Interviewer: The target is a TusA family sulfurtransferase from Rhodospirillales: MGDTTVLDVKGLGCPVPILRANRAVKEMIPGDTLEILATDSDAPQDFEIFCDNTGHRYLGCEKQDDVFVIRLEIVT

The starting binder is a nanobody, numbered sequentially along its chain: QVQLVESGGGSVQAGGSLRLSCAASGVTDDDYFLGWFRQAPGKQREFVAAIDNKGVLTYYADSVKGRFTITRDNAKNTMYLQMDSLKPEDTAVYYCNALTAETRSPEDGYWGQGTQVTVSS

Computed backbone of the complex, before any changes:
Amino acid sequence: MGDTTVLDVKGLGCPVPILRANRAVKEMIPGDTLEILATDSDAPQDFEIFCDNTGHRYLGCEKQDDVFVIRLEIVT
Amino acid sequence: QVQLVESGGGSVQAGGSLRLSCAASGVTDDDYFLGWFRQAPGKQREFVAAIDNKGVLTYYADSVKGRFTITRDNAKNTMYLQMDSLKPEDTAVYYCNALTAETRSPEDGYWGQGTQVTVSS
Repeated sequence: MGDTTVLDVKGLGCPVPILRANRAVKEMIPGDTLEILATDSDAPQDFEIFCDNTGHRYLGCEKQDDVFVIRLEIVT
Repeated sequence: QVQLVESGGGSVQAGGSLRLSCAASGVTDDDYFLGWFRQAPGKQREFVAAIDNKGVLTYYADSVKGRFTITRDNAKNTMYLQMDSLKPEDTAVYYCNALTAETRSPEDGYWGQGTQVTVSS
């Protein structure tokens, strides 16, 4: 099981969360998990698009109160 | 110095099409997005669409999905927004902007002066 990196993008709107995630994944290796904390209602779908275009694996989204917890796995 | 120049705005009837252009220069960051935001009278500026610097990642607001298409011509450093099936609620001033990972809000990015789009029913 790889390492988990938490990316806090609460309060940020599209496309800033994606831009931050794109930078973060460059420092991660296959098997690592990126956990995104977001409040933008578009964020879950935007990260599905991100995974579709980058090849990383979309693991899912949970909503806790007003925060989306989105997880994806880095794939080479 | 970053410069963003919009063009292509105008008036059309509902169901019509317009194509906006944004000529960008001076952006030196390796990772950035070019985007379109719009502001209707009495409303807050809202996100419309964005495209990354490689032209691979595109994002759209729900209100424009399936009707608007964002593209980029890297040779000309120009971004385009093709707007089809226009509705009166698309009436707004459209702004081109550039966002980097250091941007905390759209207000911190680089902005053009805006171009008016008016859609009549």

How does it sit?

Designer: Every structure and binding change here is a computed prediction, not a measurement. The binder's F33, F47, A50 and L99 gather around the target's loop residue P15. In CDR2, V56, L57 and Y59 cover a helical surface including target I49, F50 and N53. CDR1's D29 and D31 form salt bridges with target R23 and K26, while CDR3 reaches R20.

Interviewer: Does V56Y/L99F/A101G damage the interface?

Designer: Yes, predicted binding suffers. In the template, our best design so far, V56 touches target N53, L99 touches P15, and A101 meets R20 and R23. The mutant has no reliable pose, so the responsible mutation is unclear.

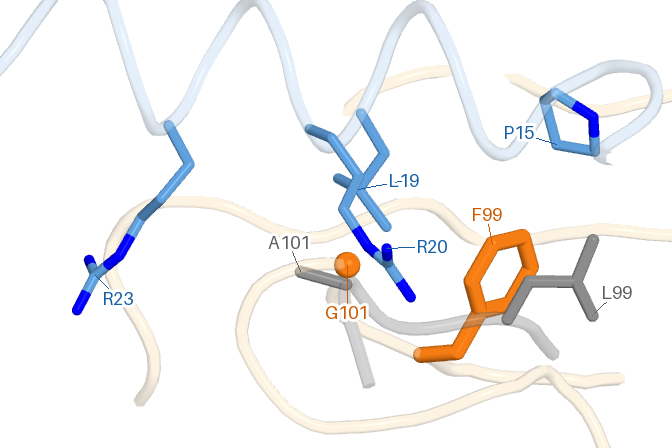
A101G and L99F near target P15, L19, R20 and R23, with old side chains gray, new ones orange and target residues blue. Dashes in these pictures mark polar contacts in a single prediction; the description keeps to bonds found in a majority of the models.

Interviewer: What happens to binding with T58K/P106D/E107D?

Designer: Predicted binding increases, and this becomes the template. Position 58 only grazes target I49 either way, and CDR3's 106 and 107 make no lasting contact. However, binder A101 now packs against target L19, and T103 against V16. The loop may settle differently, though no single mutation can be credited.

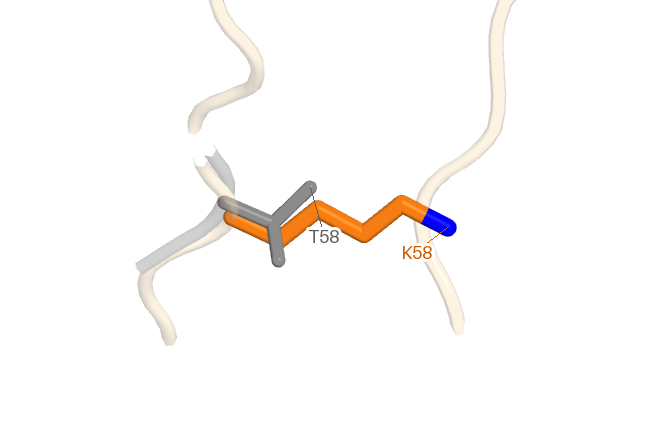
T58K, with no target residue close enough to draw.

Interviewer: How would L99D change the interaction?

Designer: It would greatly weaken it, by prediction. Leucine rests against target P15, whereas aspartate leaves no dependable pose. Burying a charge against that nonpolar ring is probably costly.

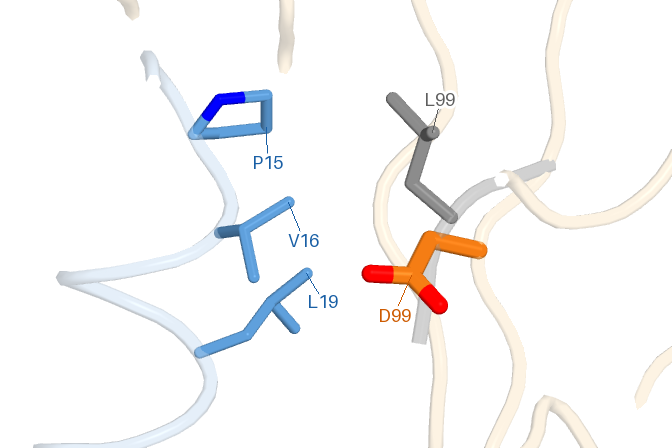
L99D laid onto the template's pose, near target P15, V16 and L19.

Interviewer: True or false: D31E/F33Y would outperform the template.

Designer: False, it is expected to underperform. E31 keeps the salt bridge to target K26 but loses aspartate's hydrogen bond to N22. Y33 covers P15, I18 and L19 just as phenylalanine does. Binder Y59 also loses a hydrogen bond to the backbone of target D46, so the larger pair may disturb the fit.

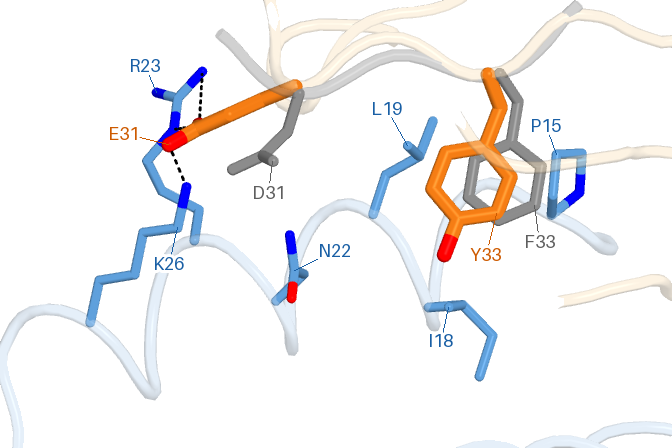
F33Y and D31E beside target P15, I18, L19, N22, R23 and K26.

Interviewer: Is Y32L harmful or helpful?

Designer: Harmful, the prediction suggests. CDR1's Y32 only brushes target L19, and leucine makes no stable contact. Binder F47 gains contact with P15, but A101 leaves L19 and Y59 loses its hydrogen bond. The tyrosine may help position its neighbors.

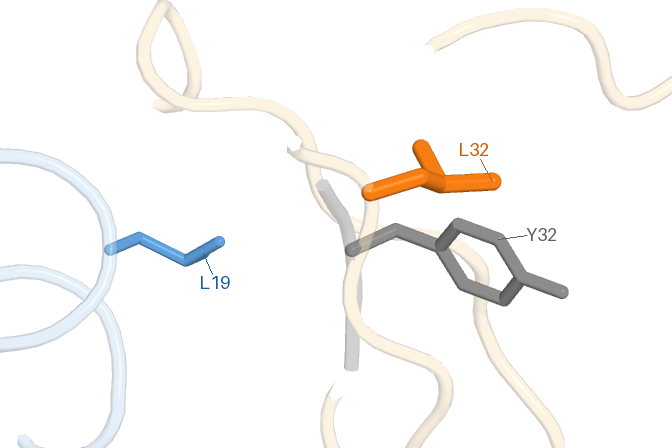
Y32L near target L19.

Interviewer: Is T103N/R104F a gain-of-affinity change?

Designer: No, it reduces modelled affinity. F104 replaces a positive charge near target R20 with packing against it, which sounds attractive. But N103 gives up threonine's contact with V16 and the backbone hydrogen bond to R20, and binder F33 slips off P15. Those losses may outweigh the gain.

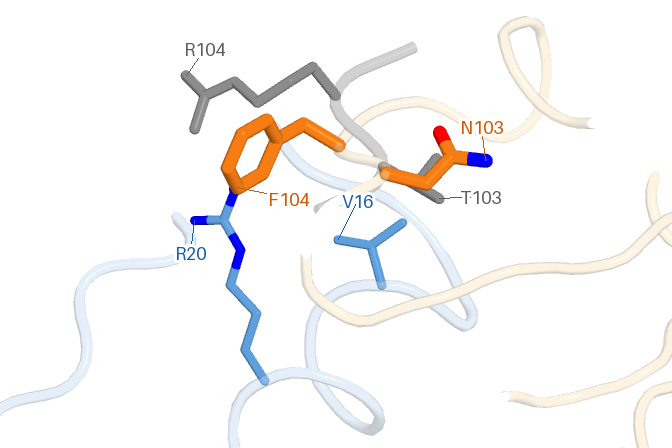
R104F and T103N near target V16 and R20.

Interviewer: Would L57Y/Y59R/T103N hurt the interface?

Designer: Yes, predicted binding suffers badly. In the template, L57 lies against target F50 and N53, Y59 spans C14, I18, D46 and I49, and T103 touches V16. With all three replaced, no trustworthy pose emerges to show which matters most.

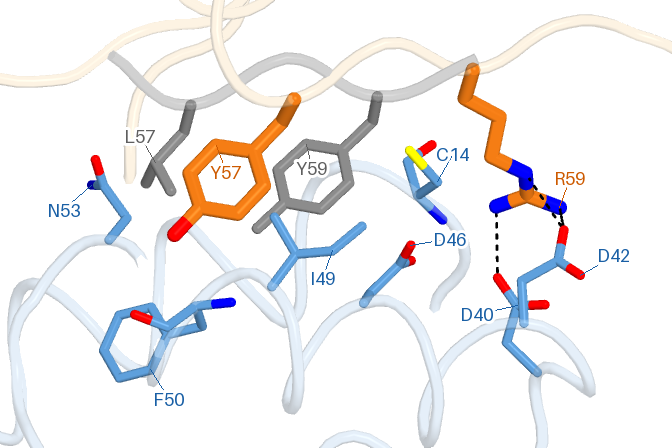
Y59R and L57Y with target C14, D40, D42, D46, I49, F50 and N53.

Interviewer: Suppose I introduce L99Y. What happens?

Designer: Predicted binding rises sharply, making this the template. Leucine touches target P15, while tyrosine reaches both P15 and V16. Aromatic rings stack well on proline, which may explain it, although the earlier mutant containing F99 fares worse alongside two other mutations. Binder D106 now touches target L12 and hydrogen-bonds to G13's backbone. The gain comes despite A101 losing L19 and R20, and E102 losing a salt bridge to R23.

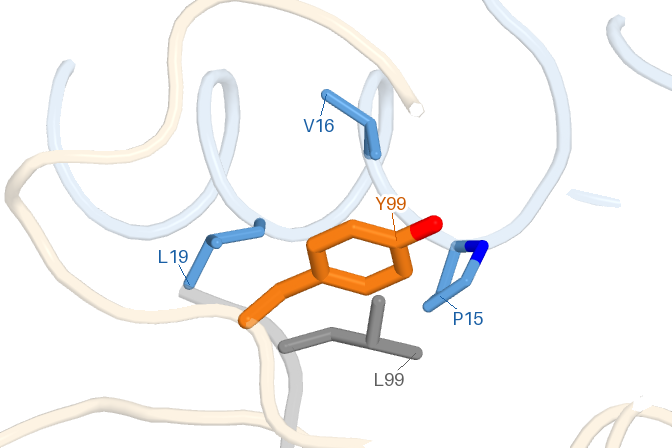
L99Y beside target P15, V16 and L19.

Interviewer: How would D107I affect the interaction?

Designer: It is predicted to weaken it. Neither side chain holds a contact with the target, but binder T103 loses its packing on V16. An indirect effect on CDR3's shape is plausible.

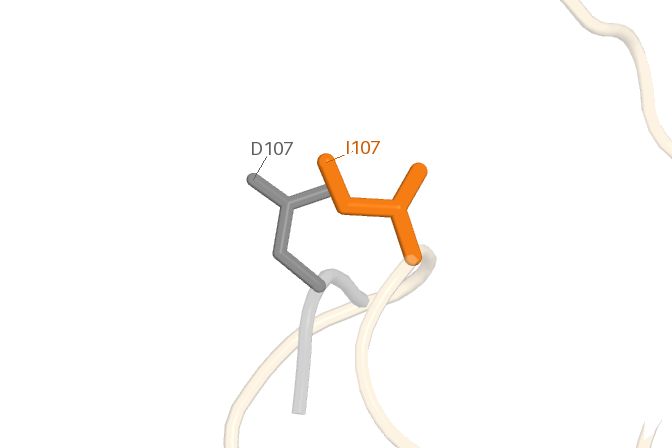
D107I, with no target residue near enough to show.

Interviewer: True or false: L57F/Y59F would beat the template.

Designer: False, it is predicted to fall far short. F57 adds target I18 and T54 to leucine's contacts. F59 keeps tyrosine's packing but, lacking the hydroxyl, loses the bond to D46's backbone. CDR3 regains polar contacts with R20 and R23, while D106 leaves L12. The missing hydroxyl or crowding at 57 could be responsible, and the added contacts do not compensate.

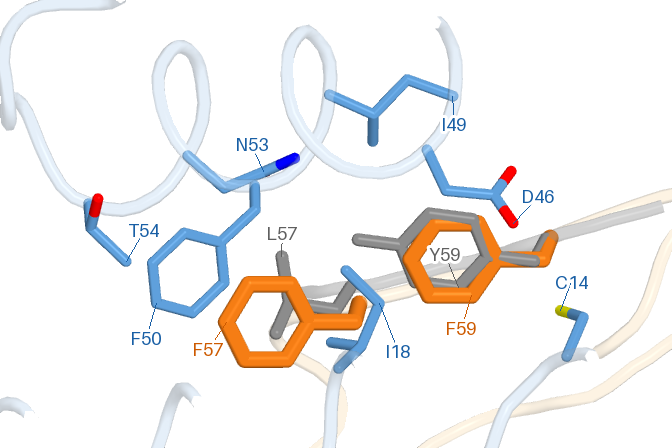
Y59F and L57F among target C14, I18, D46, I49, F50, N53 and T54.

Interviewer: Does F33L/A101K/R104Q help or harm?

Designer: It harms predicted binding severely. The template's F33 covers target P15, I18 and L19, A101 skims R23, and R104 sits near R20. The mutant cannot be placed with confidence. Losing the ring or putting lysine near R23 could each contribute.

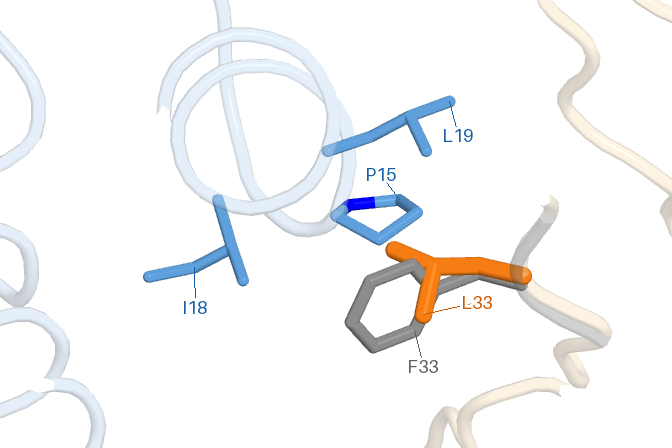
F33L near target P15, I18 and L19.

Interviewer: Does K58R/Y99L/T103N gain affinity?

Designer: No, computed affinity drops steeply. Position 58 still just grazes target I49. L99 keeps P15 but loses V16, and N103 trades packing on V16 and L19 for a backbone hydrogen bond to R20. Undoing the favorable tyrosine probably accounts for much of the drop.

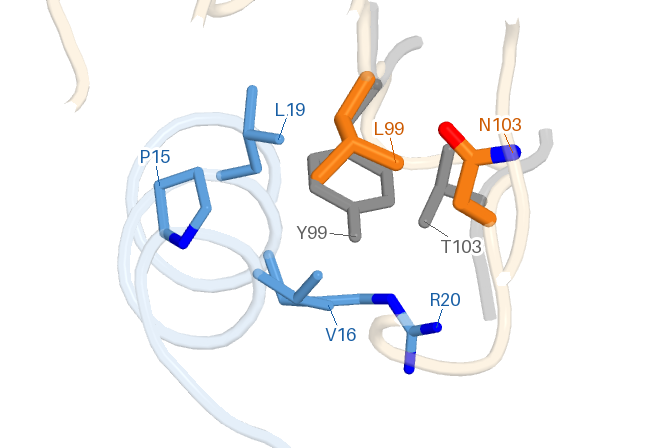
Y99L and T103N near target P15, V16, L19 and R20.

Interviewer: Can you tell me whether Y59D damages the interface?

Designer: Yes, binding is expected to suffer greatly. Tyrosine packs against target C14, I18, D46 and I49 and bonds to D46's backbone, whereas aspartate yields no credible pose. It is probably too short to fill that space, and its charge may repel D46.

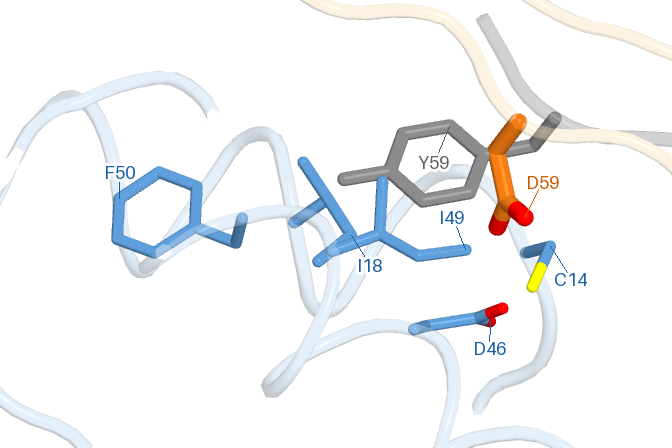
Y59D with target C14, I18, D46, I49 and F50.

Interviewer: If I make V56I/T103A/D106Y, what happens to binding?

Designer: It decreases steeply in the prediction. I56 touches target N53 as valine does. A103 only skims V16 and R20, where threonine packs against V16 and L19. Y106 rests on G13 but loses aspartate's hydrogen bond there and its contact with L12. The CDR3 losses look the likelier cause.

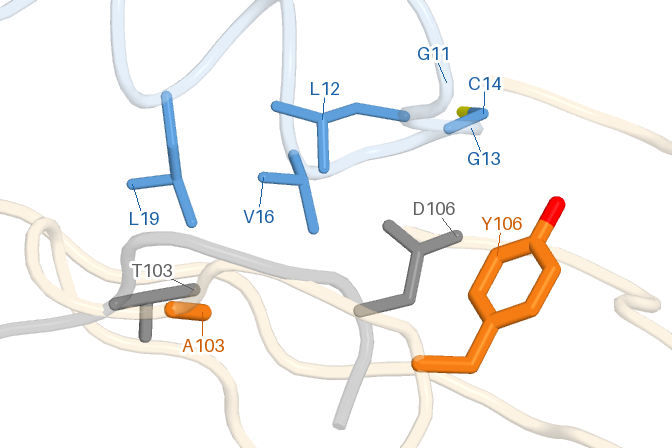
D106Y and T103A beside target G11, L12, G13, C14, V16 and L19.

Interviewer: What would K58R alone do to the interaction?

Designer: It likely wouldn't change predicted binding, so the template keeps K58. Both positively charged side chains merely brush target I49. This suggests the drop with K58R/Y99L/T103N comes from its other mutations.

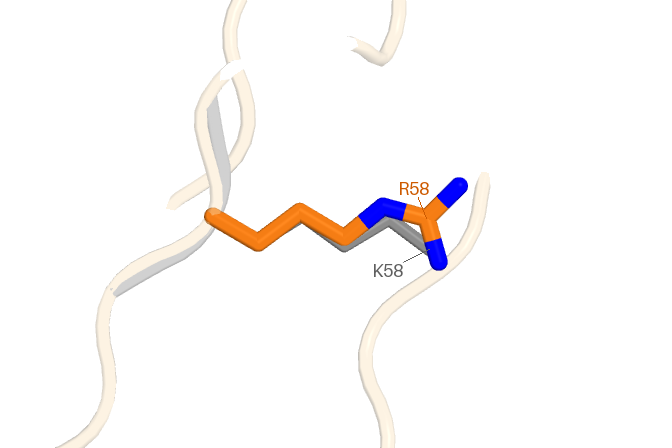
K58R, with no target residue within drawing distance.

Interviewer: True or false: F33L/L57T would outdo the template.

Designer: False, predicted binding is far weaker. L33 retains target P15 and L19 but loses I18. T57 gains a hydrogen bond to N53 but loses F50. Binder V56 and T103 also lose packing, and Y59 its hydrogen bond. Smaller side chains apparently leave this nonpolar surface poorly covered.

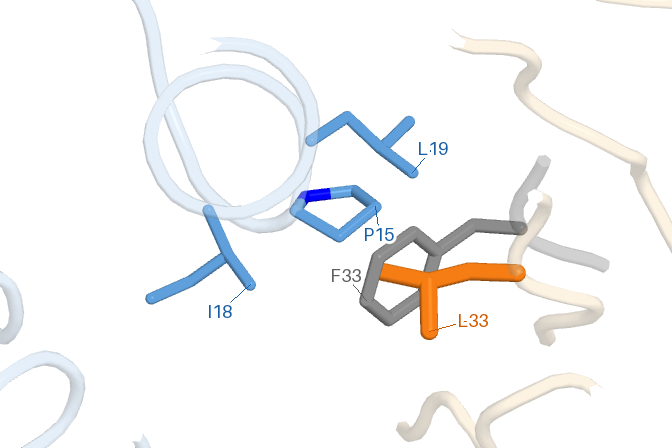
F33L shown against target P15, I18 and L19.

Interviewer: Is V56I/D106N harmful or helpful?

Designer: Helpful, according to the prediction, and it becomes the template. I56 keeps the contact with target N53. N106 preserves the hydrogen bond to G13's backbone and packs on G13 instead of L12. A neutral amide may be easier to bury than aspartate, but neither mutation appears alone, so the credit is uncertain.

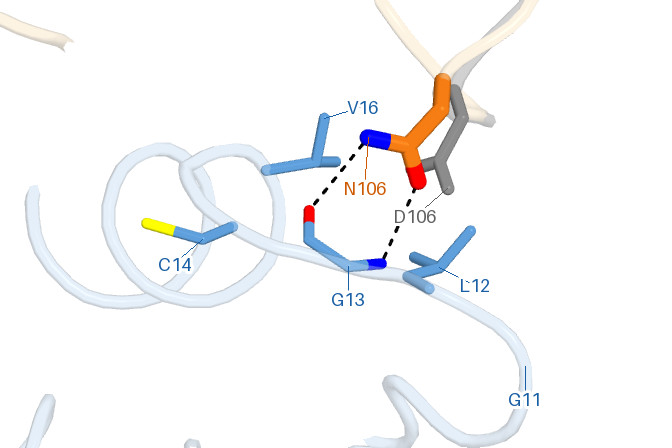
D106N beside target G11, L12, G13, C14 and V16.

Interviewer: Which design comes out best overall?

Designer: That one, carrying V56I/T58K/L99Y/P106N/E107D relative to the start, with a confidently modelled interface and far better predicted binding: QVQLVESGGGSVQAGGSLRLSCAASGVTDDDYFLGWFRQAPGKQREFVAAIDNKGILKYYADSVKGRFTITRDNAKNTMYLQMDSLKPEDTAVYYCNAYTAETRSNDDGYWGQGTQVTVSS

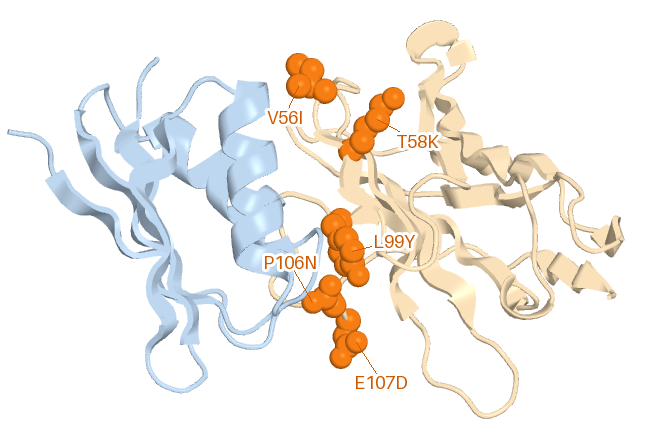
The final complex, with the target pale blue, the binder pale orange and side chains that differ from the start as orange spheres.

Interviewer: So what does this target want from a binder?

Designer: The predictions favor nonpolar cover over the target's P15, V16, I18 and L19, supplied by binder F33, Y99 and T103, with tyrosine at 99 the clearest single gain. In CDR2, they favor leucine at 57 against target F50, isoleucine or valine at 56 against N53, and tyrosine at 59, offering both a ring and a hydrogen bond to D46's backbone. Around the edge, the favored designs have D31 pairing with target N22 and K26, and a small polar residue at 106 bonding to G13's backbone. Binder position 58 accepts lysine or arginine.

The predictions argue against aspartate at 59 or 99 and, less directly because those mutations come in combinations, against shrinking 33 or 57 or replacing T103. They also favor keeping Y32 and D107, which matter despite having little or no contact with the target.